The target is a GIY-YIG catalytic domain-containing protein from Alphaproteobacteria.

Target sequence: MLARQPKREDLQKAIKVARRDRAERLLTREISWSPDGTVELVLTREFMVPDDAGVYLIHDLRGILYVGQSRKLRQRFAQHDRLRRNRLLHLAMSRPVGIMRFSWRLVADEEERSAFERELVATLQPVCNRQLLDTPLT

Starting minibinder sequence: MSKEEKEEAKELKEEIEEMEEALKIFKKRREEEEKNGASKEDYEFDEKYMKKIYEWLMENQKLLKLLIENQ

The predicted pose of the binder on its target:
């Protein structure tokens, strides 16, 4: 046995680090928490979304594309024309890759909700939350 | 493999399958748009994601191979 050979634990750790680096470099990262619910982003699923306050994610096989918040999640879910006012989100919604989904976390307090949204945007860097027009994807 | 290693391999396989599905969607869309045309913005949006997904697929396959061969 060579003292310089990596241990199995070191190899597994290296693989986990490589997976995180890949996710950060190539695609919007996965979240570290479980959503309170997830539905396909189609109007027939509207009543499965609670009409409560929360933060939401829009995602498909490309990863997390957009983070938003609303005092009335069901209303925001159903307002596809409003969502499409964001040009990049409009483009993403018009060219889905796999099933596009809407996931949420209920956050009743307005200040907490805004802070959580800002934290998610800052950490996840979703392409559709970038506010610069004509900025290419990275 | 340990239980933890088997679960990680399963996750890598699932991600590989998802990325392969994504690439099939891009390929089919590109074939259809060669017939019907699409805007430059549409092509550029898809192309950047397609490149990232392809790189992710290749890296996942590499990591899966590494995990399996070091049993």
């Amino acid at each position: 046995m060579l003292a310089r050979q990596p241990k199995r634990e070191d190899l597994q750790k290296a693989i986990k680090v490589a997976r995180r680096d890949r996710a950060e470099r190539l695609l919007t990262r996965e979240i570290s928490w479980s959503p309170d619910g997830t539905v396909e982003l189609v109007l027939t699923r509207e009543f499965m979304v609670p009409d409560d306050a929360g933060v939401y994610l829009i995602h498909d096989l490309r990863g997390i594309l957009y983070v938003g918040q609303s005092r009335k999640l069901r209303q925001r879910f159903a307002q596809h024309d409003r969502l499409r006012r964001n040009r990049l989100l409009h483009l993403a919604m018009s060219r889905p890759v796999g099933i596009m989904r809407f996931s949420w976390r209920l956050v009743a307090d307005e200040e907490e909700r805004s802070a959580f949204e800002r934290e998610l945007v800052a950490t996840l860097q979703p392409v559709c939350n970038r506010q610069l027009l004509d900025t290419p994807l990275t | 493999m340990s239980k933890e290693e088997k679960e990680e391999a399963k996750e890598l396989k699932e991600e590989i399958e998802e990325m392969e599905e994504a690439l099939k969607i891009f390929k089919k869309r590109r074939e259809e748009e060669e017939k019907n045309g699409a805007s430059k913005e549409d092509y550029e949006f898809d192309e950047k994601y397609m490149k990232k997904i392809y790189e992710w697929l290749m890296e996942n396959q590499k990591l899966l191979k590494l995990l399996i061969e070091n049993q």

Every structure and binding outcome here is a computed prediction, and nothing has been measured.

The first mutant is Glu5Leu/Glu33Gln/Glu59Trp. In the starting design, our initial incumbent, these three binder glutamates form salt bridges with the target's Arg8, Arg95 and Arg25, respectively. Computed binding goes down sharply. The mutant cannot be placed reliably on the target, so its contacts are unknown. Removing acids that face arginines is a plausible cause, though the edits cannot be judged separately.

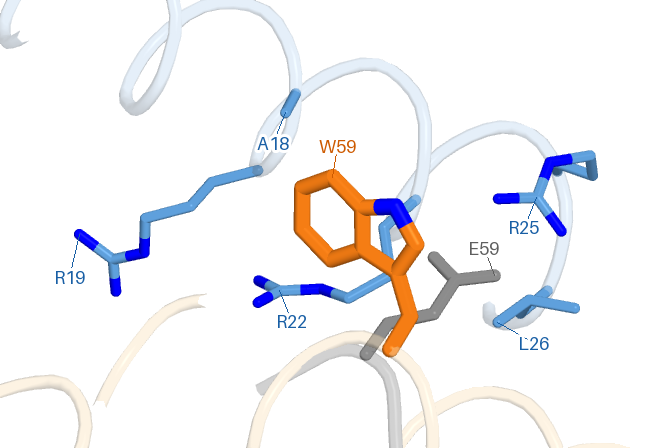
Glu59Trp laid onto the incumbent's pose near the target's Arg22, Arg25 and Leu26, with the old side chain gray, the new one orange and target residues blue. Here and below, any dashes link polar atoms that lie close in one sampled model; the text counts only contacts that most of the models share.

Next comes Glu8Ala/Phe45Leu/Glu55Lys. On the target, Glu8 pairs with Arg19, Phe45 rests against Leu91, Ala92 and Leu137, and Glu55 touches Leu26. The mutant ranks far worse. The binder shifts: Ala8 meets the target's Ile15, Leu45 trades Leu137 for Val127, and Lys55 finds no lasting partner. The binder's Glu5 and Glu15 also lose salt bridges. The smaller leucine may fill the hydrophobic patch less well than a ring.

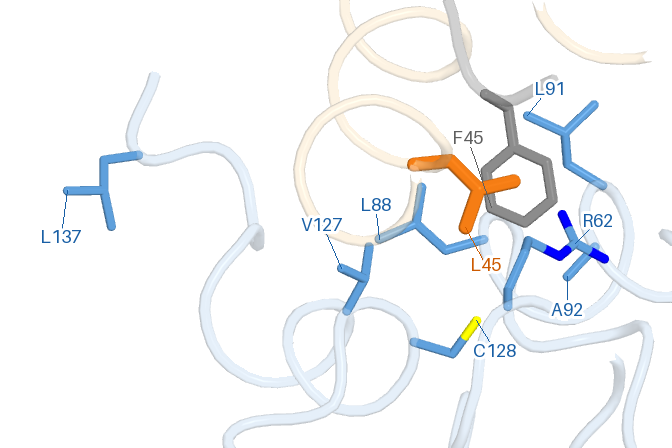
Phe45Leu with the target's Leu91, Ala92, Val127 and Leu137.

In Glu11Arg/Glu18Arg/Asp42Glu, the old residues pair with the target's Arg19, lie against its Leu61 and pair with its Arg95, respectively. This mutant is predicted to bind better and becomes the incumbent. Arg18 and Glu42 keep their predecessors' partners, while Arg11 sits near the like charge of the target's Arg19, hardly an obvious benefit. The binder also shifts, bringing its Glu8 to the target's Ile15 and Arg22. The longer acid at 42 may suit Arg95, but the contacts do not single out a cause.

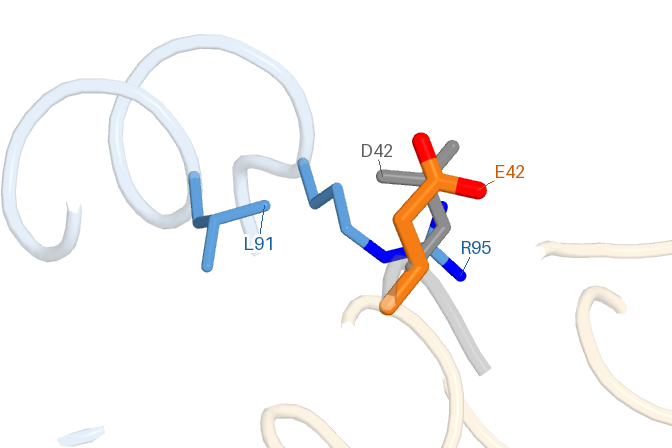
Asp42Glu beside the target's Leu91 and Arg95.

Arg11Glu/Glu41Met/Leu67Ile edits both binder helices. Arg11 lies near the target's Arg19, Glu41 pairs with its Arg87 and touches Leu91, and Leu67 contacts its Leu11. The result is a much poorer predicted binder. Glu11 gains a salt bridge to the target's Arg22, and Ile67 moves to its Ile15. Met41 still touches Leu91 but cannot pair with Arg87, and the binder's Phe45 loses the target's Leu88. These losses in the second helix may outweigh the new bridge.

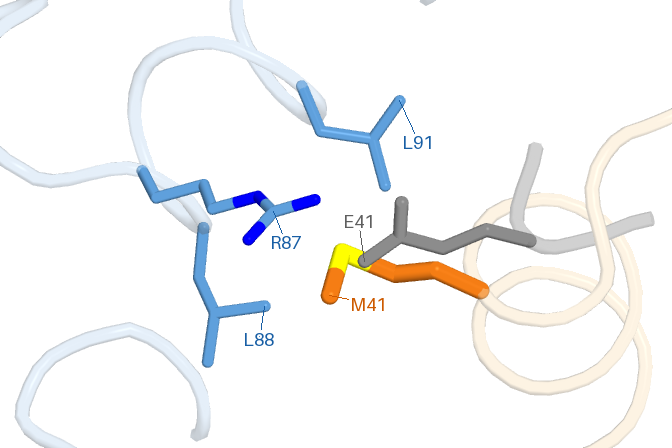
Glu41Met with the target's Arg87, Leu88 and Leu91.

Arg11Pro/Glu42Gln/Phe45Gln replaces the arginine near the target's Arg19, an acid paired with its Arg95, and the ring against its Leu88, Leu91 and Ala92. Computed binding drops steeply, and no dependable complex emerges. Each edit is suspect: proline disrupts helical hydrogen bonding, Gln42 lacks a charge, and Gln45 offers a polar group to a hydrophobic surface.

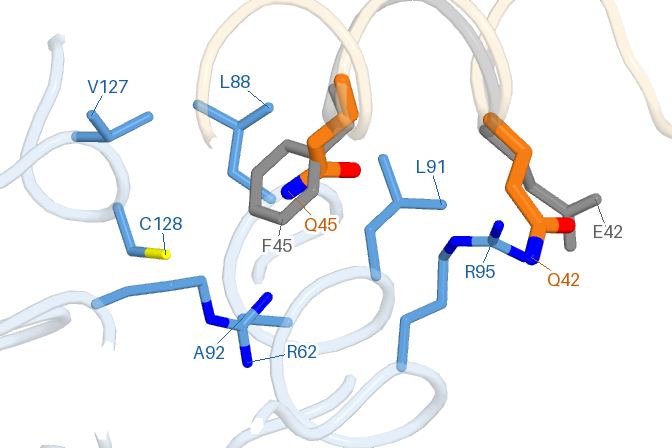
Phe45Gln and Glu42Gln laid onto the incumbent's pose near the target's Leu88, Leu91, Ala92 and Arg95.

With Glu33Leu/Glu41Val/Leu63Val, the binder changes the glutamates paired with the target's Arg95 and Arg87, and a leucine touching its Ala14 and Ala18. It ranks far worse, and its position on the target is uncertain. Lost charge pairing is a likely contributor. Valine, branched close to the backbone, is also less comfortable in a helix than the residues it replaces.

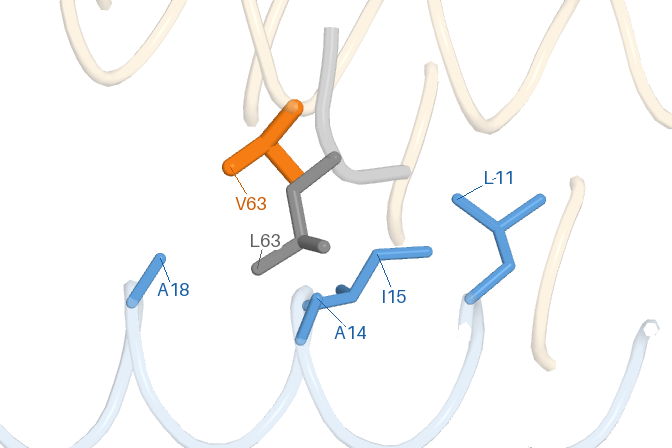
Leu63Val with the target's Leu11, Ala14, Ile15 and Ala18.

Now consider Phe26His/Arg29Lys/Leu63Gln. Phe26 leans on the target's Arg62 and Val97, Arg29 hydrogen-bonds to the backbone of its Arg95 and Pro96, and Leu63 covers its Ala14 and Ala18. Predicted binding is much worse, with no trustworthy arrangement of the chains. Two hydrophobic side chains have become polar, and lysine, despite keeping the charge, may not reproduce the hydrogen bonds of arginine's broad guanidinium group.

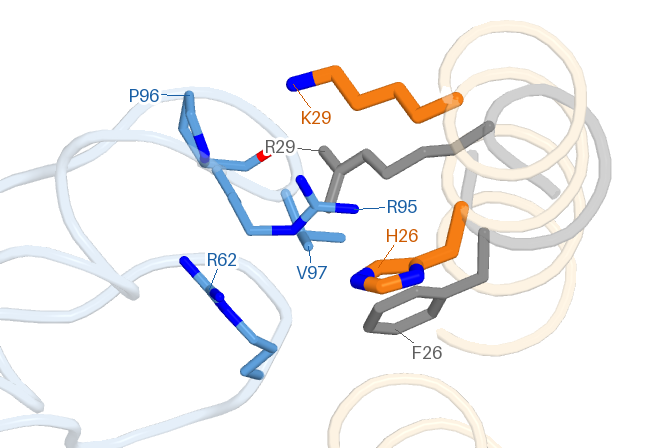
Arg29Lys and Phe26His laid onto the incumbent's pose near the target's Arg62, Arg95, Pro96 and Val97.

Glu21Tyr/Glu33Gln/Trp56His alters residues that touch the target's Leu61, pair with its Arg95 and lie along its Arg25, in that order. Computed binding goes down a long way, and the prediction settles on no binding mode. Glu33 is again neutralized, which may matter, but histidine also offers much less surface than tryptophan.

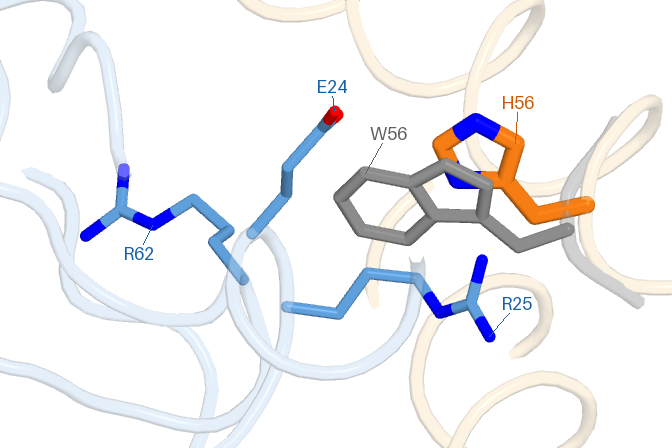
Trp56His laid onto the incumbent's pose near the target's Glu24, Arg25 and Arg62.

In Arg18Asn/Glu33Ala/Glu41Leu, the outgoing arginine touches the target's Leu61, and the glutamates pair with its Arg95 and Arg87. This is a far poorer predicted binder, without a credible placement. Like Glu33Leu/Glu41Val/Leu63Val, it removes both acids, which suggests that nonpolar side chains are poor substitutes opposite these arginines.

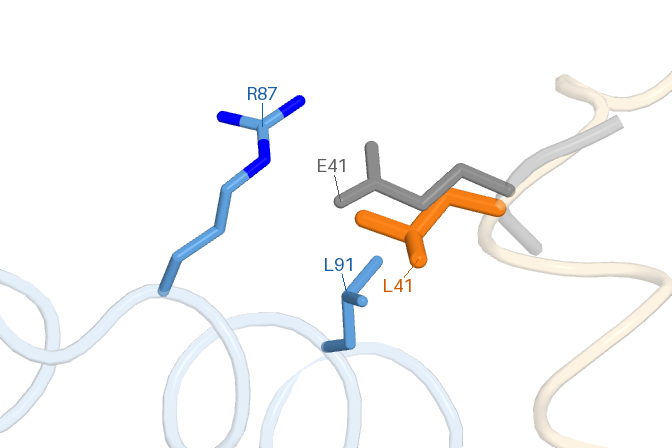
Glu41Leu laid onto the incumbent's pose beside the target's Arg87 and Leu91.

The next mutant is Arg29Trp/Lys48Asp/Tyr49Glu. Arg29 bonds to the target's backbone at Arg95 and Pro96, Lys48 has no regular partner, and Tyr49 nestles against the target's Arg62, Leu65 and Val127. It ranks much worse, and its contacts cannot be read reliably. Tryptophan probably cannot mimic the arginine's bonds, and Glu49 would put a charge against hydrophobic residues.

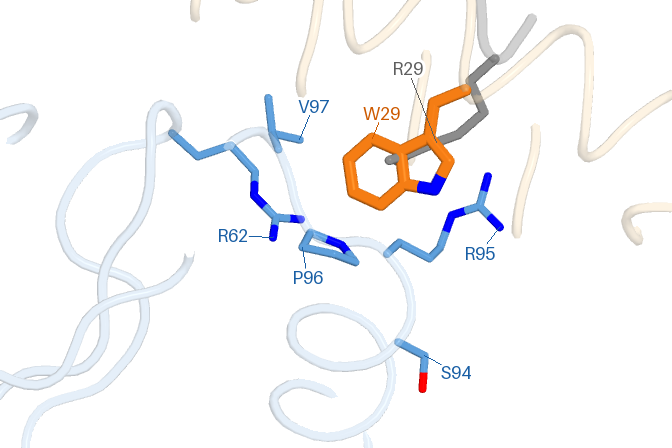
Arg29Trp laid onto the incumbent's pose near the target's Arg95, Pro96 and Val97.

Glu15Asn/Glu42Leu/Phe45Tyr changes an acid paired with the target's Arg22 and Arg25, another paired with its Arg95, and the ring on its Leu88, Leu91 and Ala92. Computed binding falls heavily. Asn15 loses steady contact, and Leu42 touches Arg95 without a salt bridge. Tyr45 hydrogen-bonds to the backbone of Ala92 but lets go of Leu88. That bond apparently cannot make up for the lost charge pairs and packing.

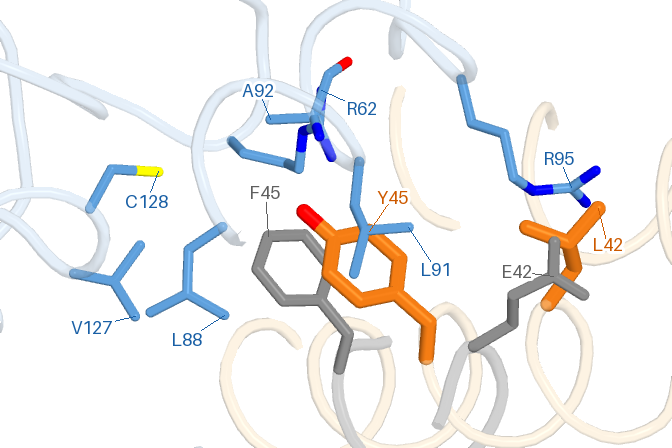
Phe45Tyr and Glu42Leu with the target's Leu88, Leu91, Ala92 and Arg95.

Arg18Pro/Arg29Glu/Glu41Asp involves the binder's contacts with the target's Leu61, its Arg95 and Pro96 backbone, and its Arg87, respectively. The mutant is predicted to bind far worse, and no clear complex forms. An acid at 29 might seem attractive near Arg95, but it cannot donate hydrogen bonds to backbone carbonyls. Proline within the first helix could also explain the drop, as could the shorter reach of Asp41.

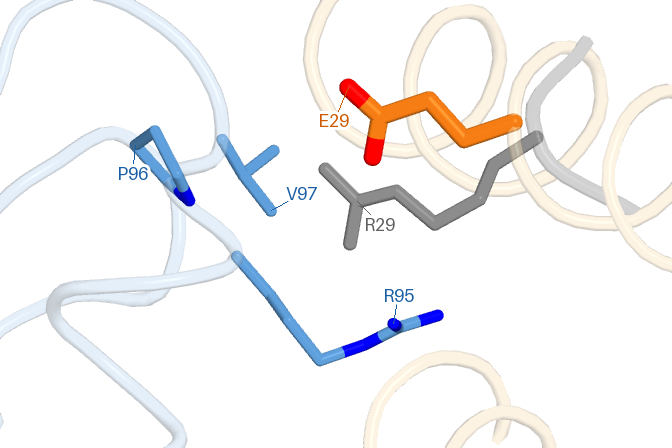
Arg29Glu laid onto the incumbent's pose near the target's Arg95, Pro96 and Val97.

For Glu5Asp/Phe26Leu/Lys52Arg, the old contacts are Glu5 with the target's Arg8 and Gln12, Phe26 with its Arg62 and Val97, and Lys52 only faintly with its Val127. Computed binding is essentially unchanged, and the incumbent stays. Asp5 loses its partners, and Leu26 keeps only Val97. Arg52 rests on Val127 and hydrogen-bonds to the backbone of the target's Gln125, though near the like charge of Arg130. Gains may offset losses, or these contacts may matter little.

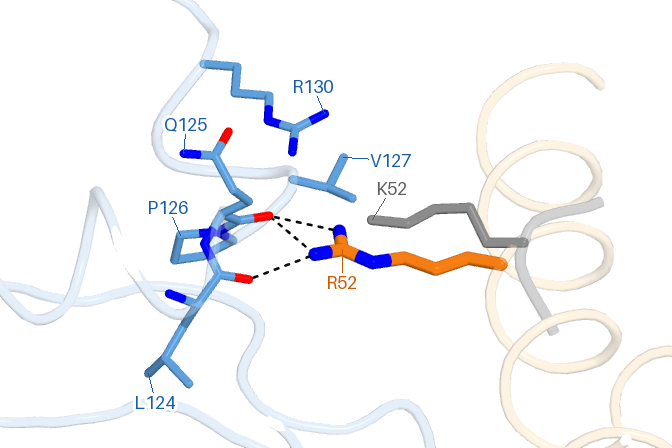
Lys52Arg with the target's Gln125, Val127 and Arg130.

Then comes Glu8Thr/Glu41His/Trp56Phe. Glu8 touches the target's Ile15 and pairs with its Arg19 and Arg22, Glu41 engages its Arg87 and Leu91, and Trp56 lies along its Arg25. The mutant ranks far below the incumbent. Thr8 keeps Ile15 and hydrogen-bonds to Arg19, and Phe56 stays on Arg25, but His41 disengages from the target. Position 41 is a reasonable suspect, although the other edits sacrifice charge and surface too.

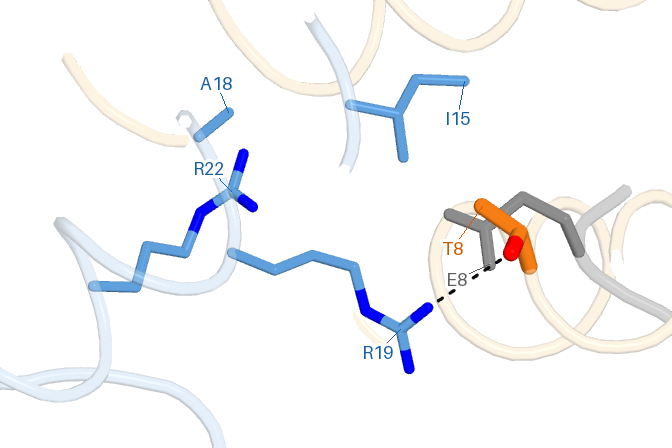
Glu8Thr with the target's Ile15, Arg19 and Arg22.

In Ser2Glu/Glu8Trp/Phe26Asp, the serine only grazes the target's Arg8, the glutamate pairs with its Arg19 and Arg22, and the phenylalanine covers its Arg62 and Val97. Predicted binding goes down greatly, leaving the binder's placement unresolved. Leucine was tolerated at 26, whereas aspartate would set a charge against Val97. The bulk of Trp8 may add to the problem.

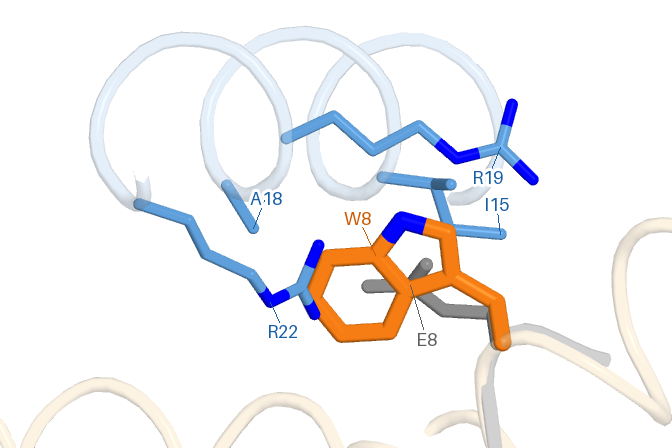
Glu8Trp laid onto the incumbent's pose near the target's Ile15, Arg19 and Arg22.

Arg29Gln/Asp46Thr/Tyr49Phe edits the arginine bonded to the target's Arg95 and Pro96 backbone, an acid paired with its Arg95, and the ring against its Arg62, Leu65 and Val127. It is a much poorer predicted binder, with no convincing docked structure. Two edits plausibly weaken the hold around Arg95, so the result says little about the tyrosine's hydroxyl alone.

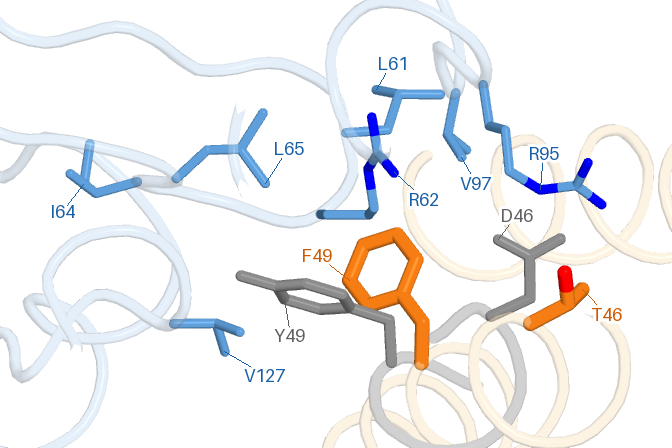
Tyr49Phe and Asp46Thr laid onto the incumbent's pose near the target's Arg62, Leu65, Arg95 and Val127.

With Ala22Pro/Ile25Leu/Glu42Val, the residues replaced touch the target's Leu61, touch its Val97 and pair with its Arg95, respectively. Computed binding again drops steeply, and the complex is too uncertain to interpret. A mid-helix proline and a lost acid are likelier causes than the mild exchange of isoleucine for leucine.

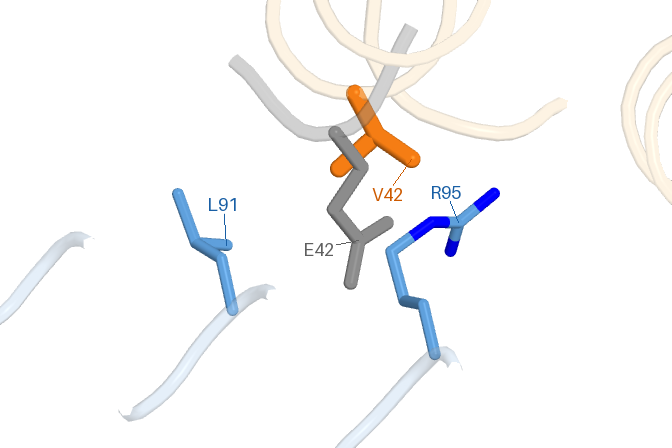
Glu42Val laid onto the incumbent's pose beside the target's Leu91 and Arg95.

Glu4Asp/Glu8Val/Leu67Phe works near the binder's ends. Glu4 brushes the target's Arg19, Glu8 pairs with its Arg19 and Arg22, and Leu67 contacts its Leu11. The mutant ranks about level with the incumbent, which is retained. The binder repositions, leaving Asp4 free, Val8 on the target's Leu27 and Phe67 just reaching its Ala23. The salt bridges of Glu8 thus seem dispensable, so their loss alone is unlikely to explain the earlier drops.

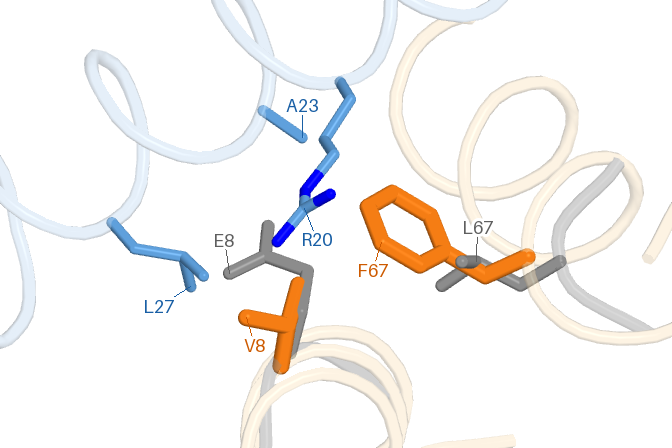
Glu8Val and Leu67Phe, with the old binder laid onto the new pose, near the target's Arg20, Ala23 and Leu27.

In Lys48Phe/Glu55Arg/Asn70Val, the old lysine and glutamate have no consistent target partners, while the asparagine touches the target's Leu11. Computed binding goes up, and this mutant becomes the incumbent. Phe48 lies against the target's Val127, Leu137 and Thr138, and Val70 fits against its Pro6, Lys7, Arg8 and Leu11. Arg55 remains unengaged. Added hydrophobic packing at 48 and 70 is the likely explanation, though neither edit is tested alone.

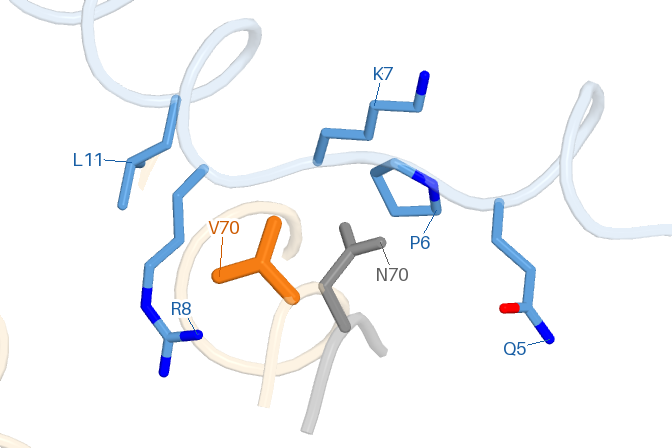
Asn70Val with the target's Pro6, Lys7, Arg8 and Leu11.

That mutant is the best predicted binder overall, carrying Glu11Arg/Glu18Arg/Asp42Glu and Lys48Phe/Glu55Arg/Asn70Val relative to the start.

Final sequence: MSKEEKEEAKRLKEEIERMEEALKIFKKRREEEEKNGASKEEYEFDEFYMKKIYRWLMENQKLLKLLIEVQ

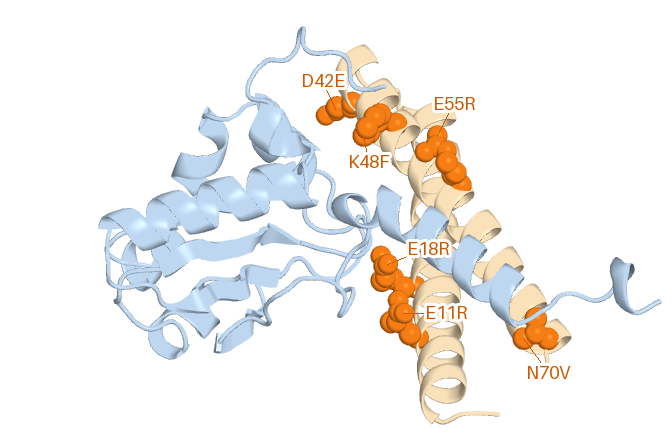
The whole final complex, with the target pale blue, the binder pale orange and side chains that differ from the start shown as orange spheres.

Because edits always come in groups, what this target wants must be inferred from patterns. The predictions favor acids at binder positions 33, 42 and 46 around the target's Arg95, and glutamate at 41 opposite its Arg87. They also favor arginine at binder position 29, bonded to the backbone of the target's Arg95 and Pro96. Every mutant that removes one of these acids or that arginine ranks far worse.

Beside this polar network, the predictions favor hydrophobic packing. The binder's Phe45 covers the target's Leu88, Leu91 and Ala92, Tyr49 covers its Arg62, Leu65 and Val127, and Phe48 extends the aromatic surface to its Leu137. Binder position 26 accepts phenylalanine or leucine against the target's Val97, and tryptophan is best kept at 56. Along the target's N-terminal stretch, from Pro6 to Ile15, the favored design places Leu63, Leu66, Leu67 and Val70.

The salt bridges from binder positions 5 and 8 appear more negotiable. The predictions argue against prolines within the helices, polar replacements on the hydrophobic face, and giving up the acids that face the target's Arg87 and Arg95.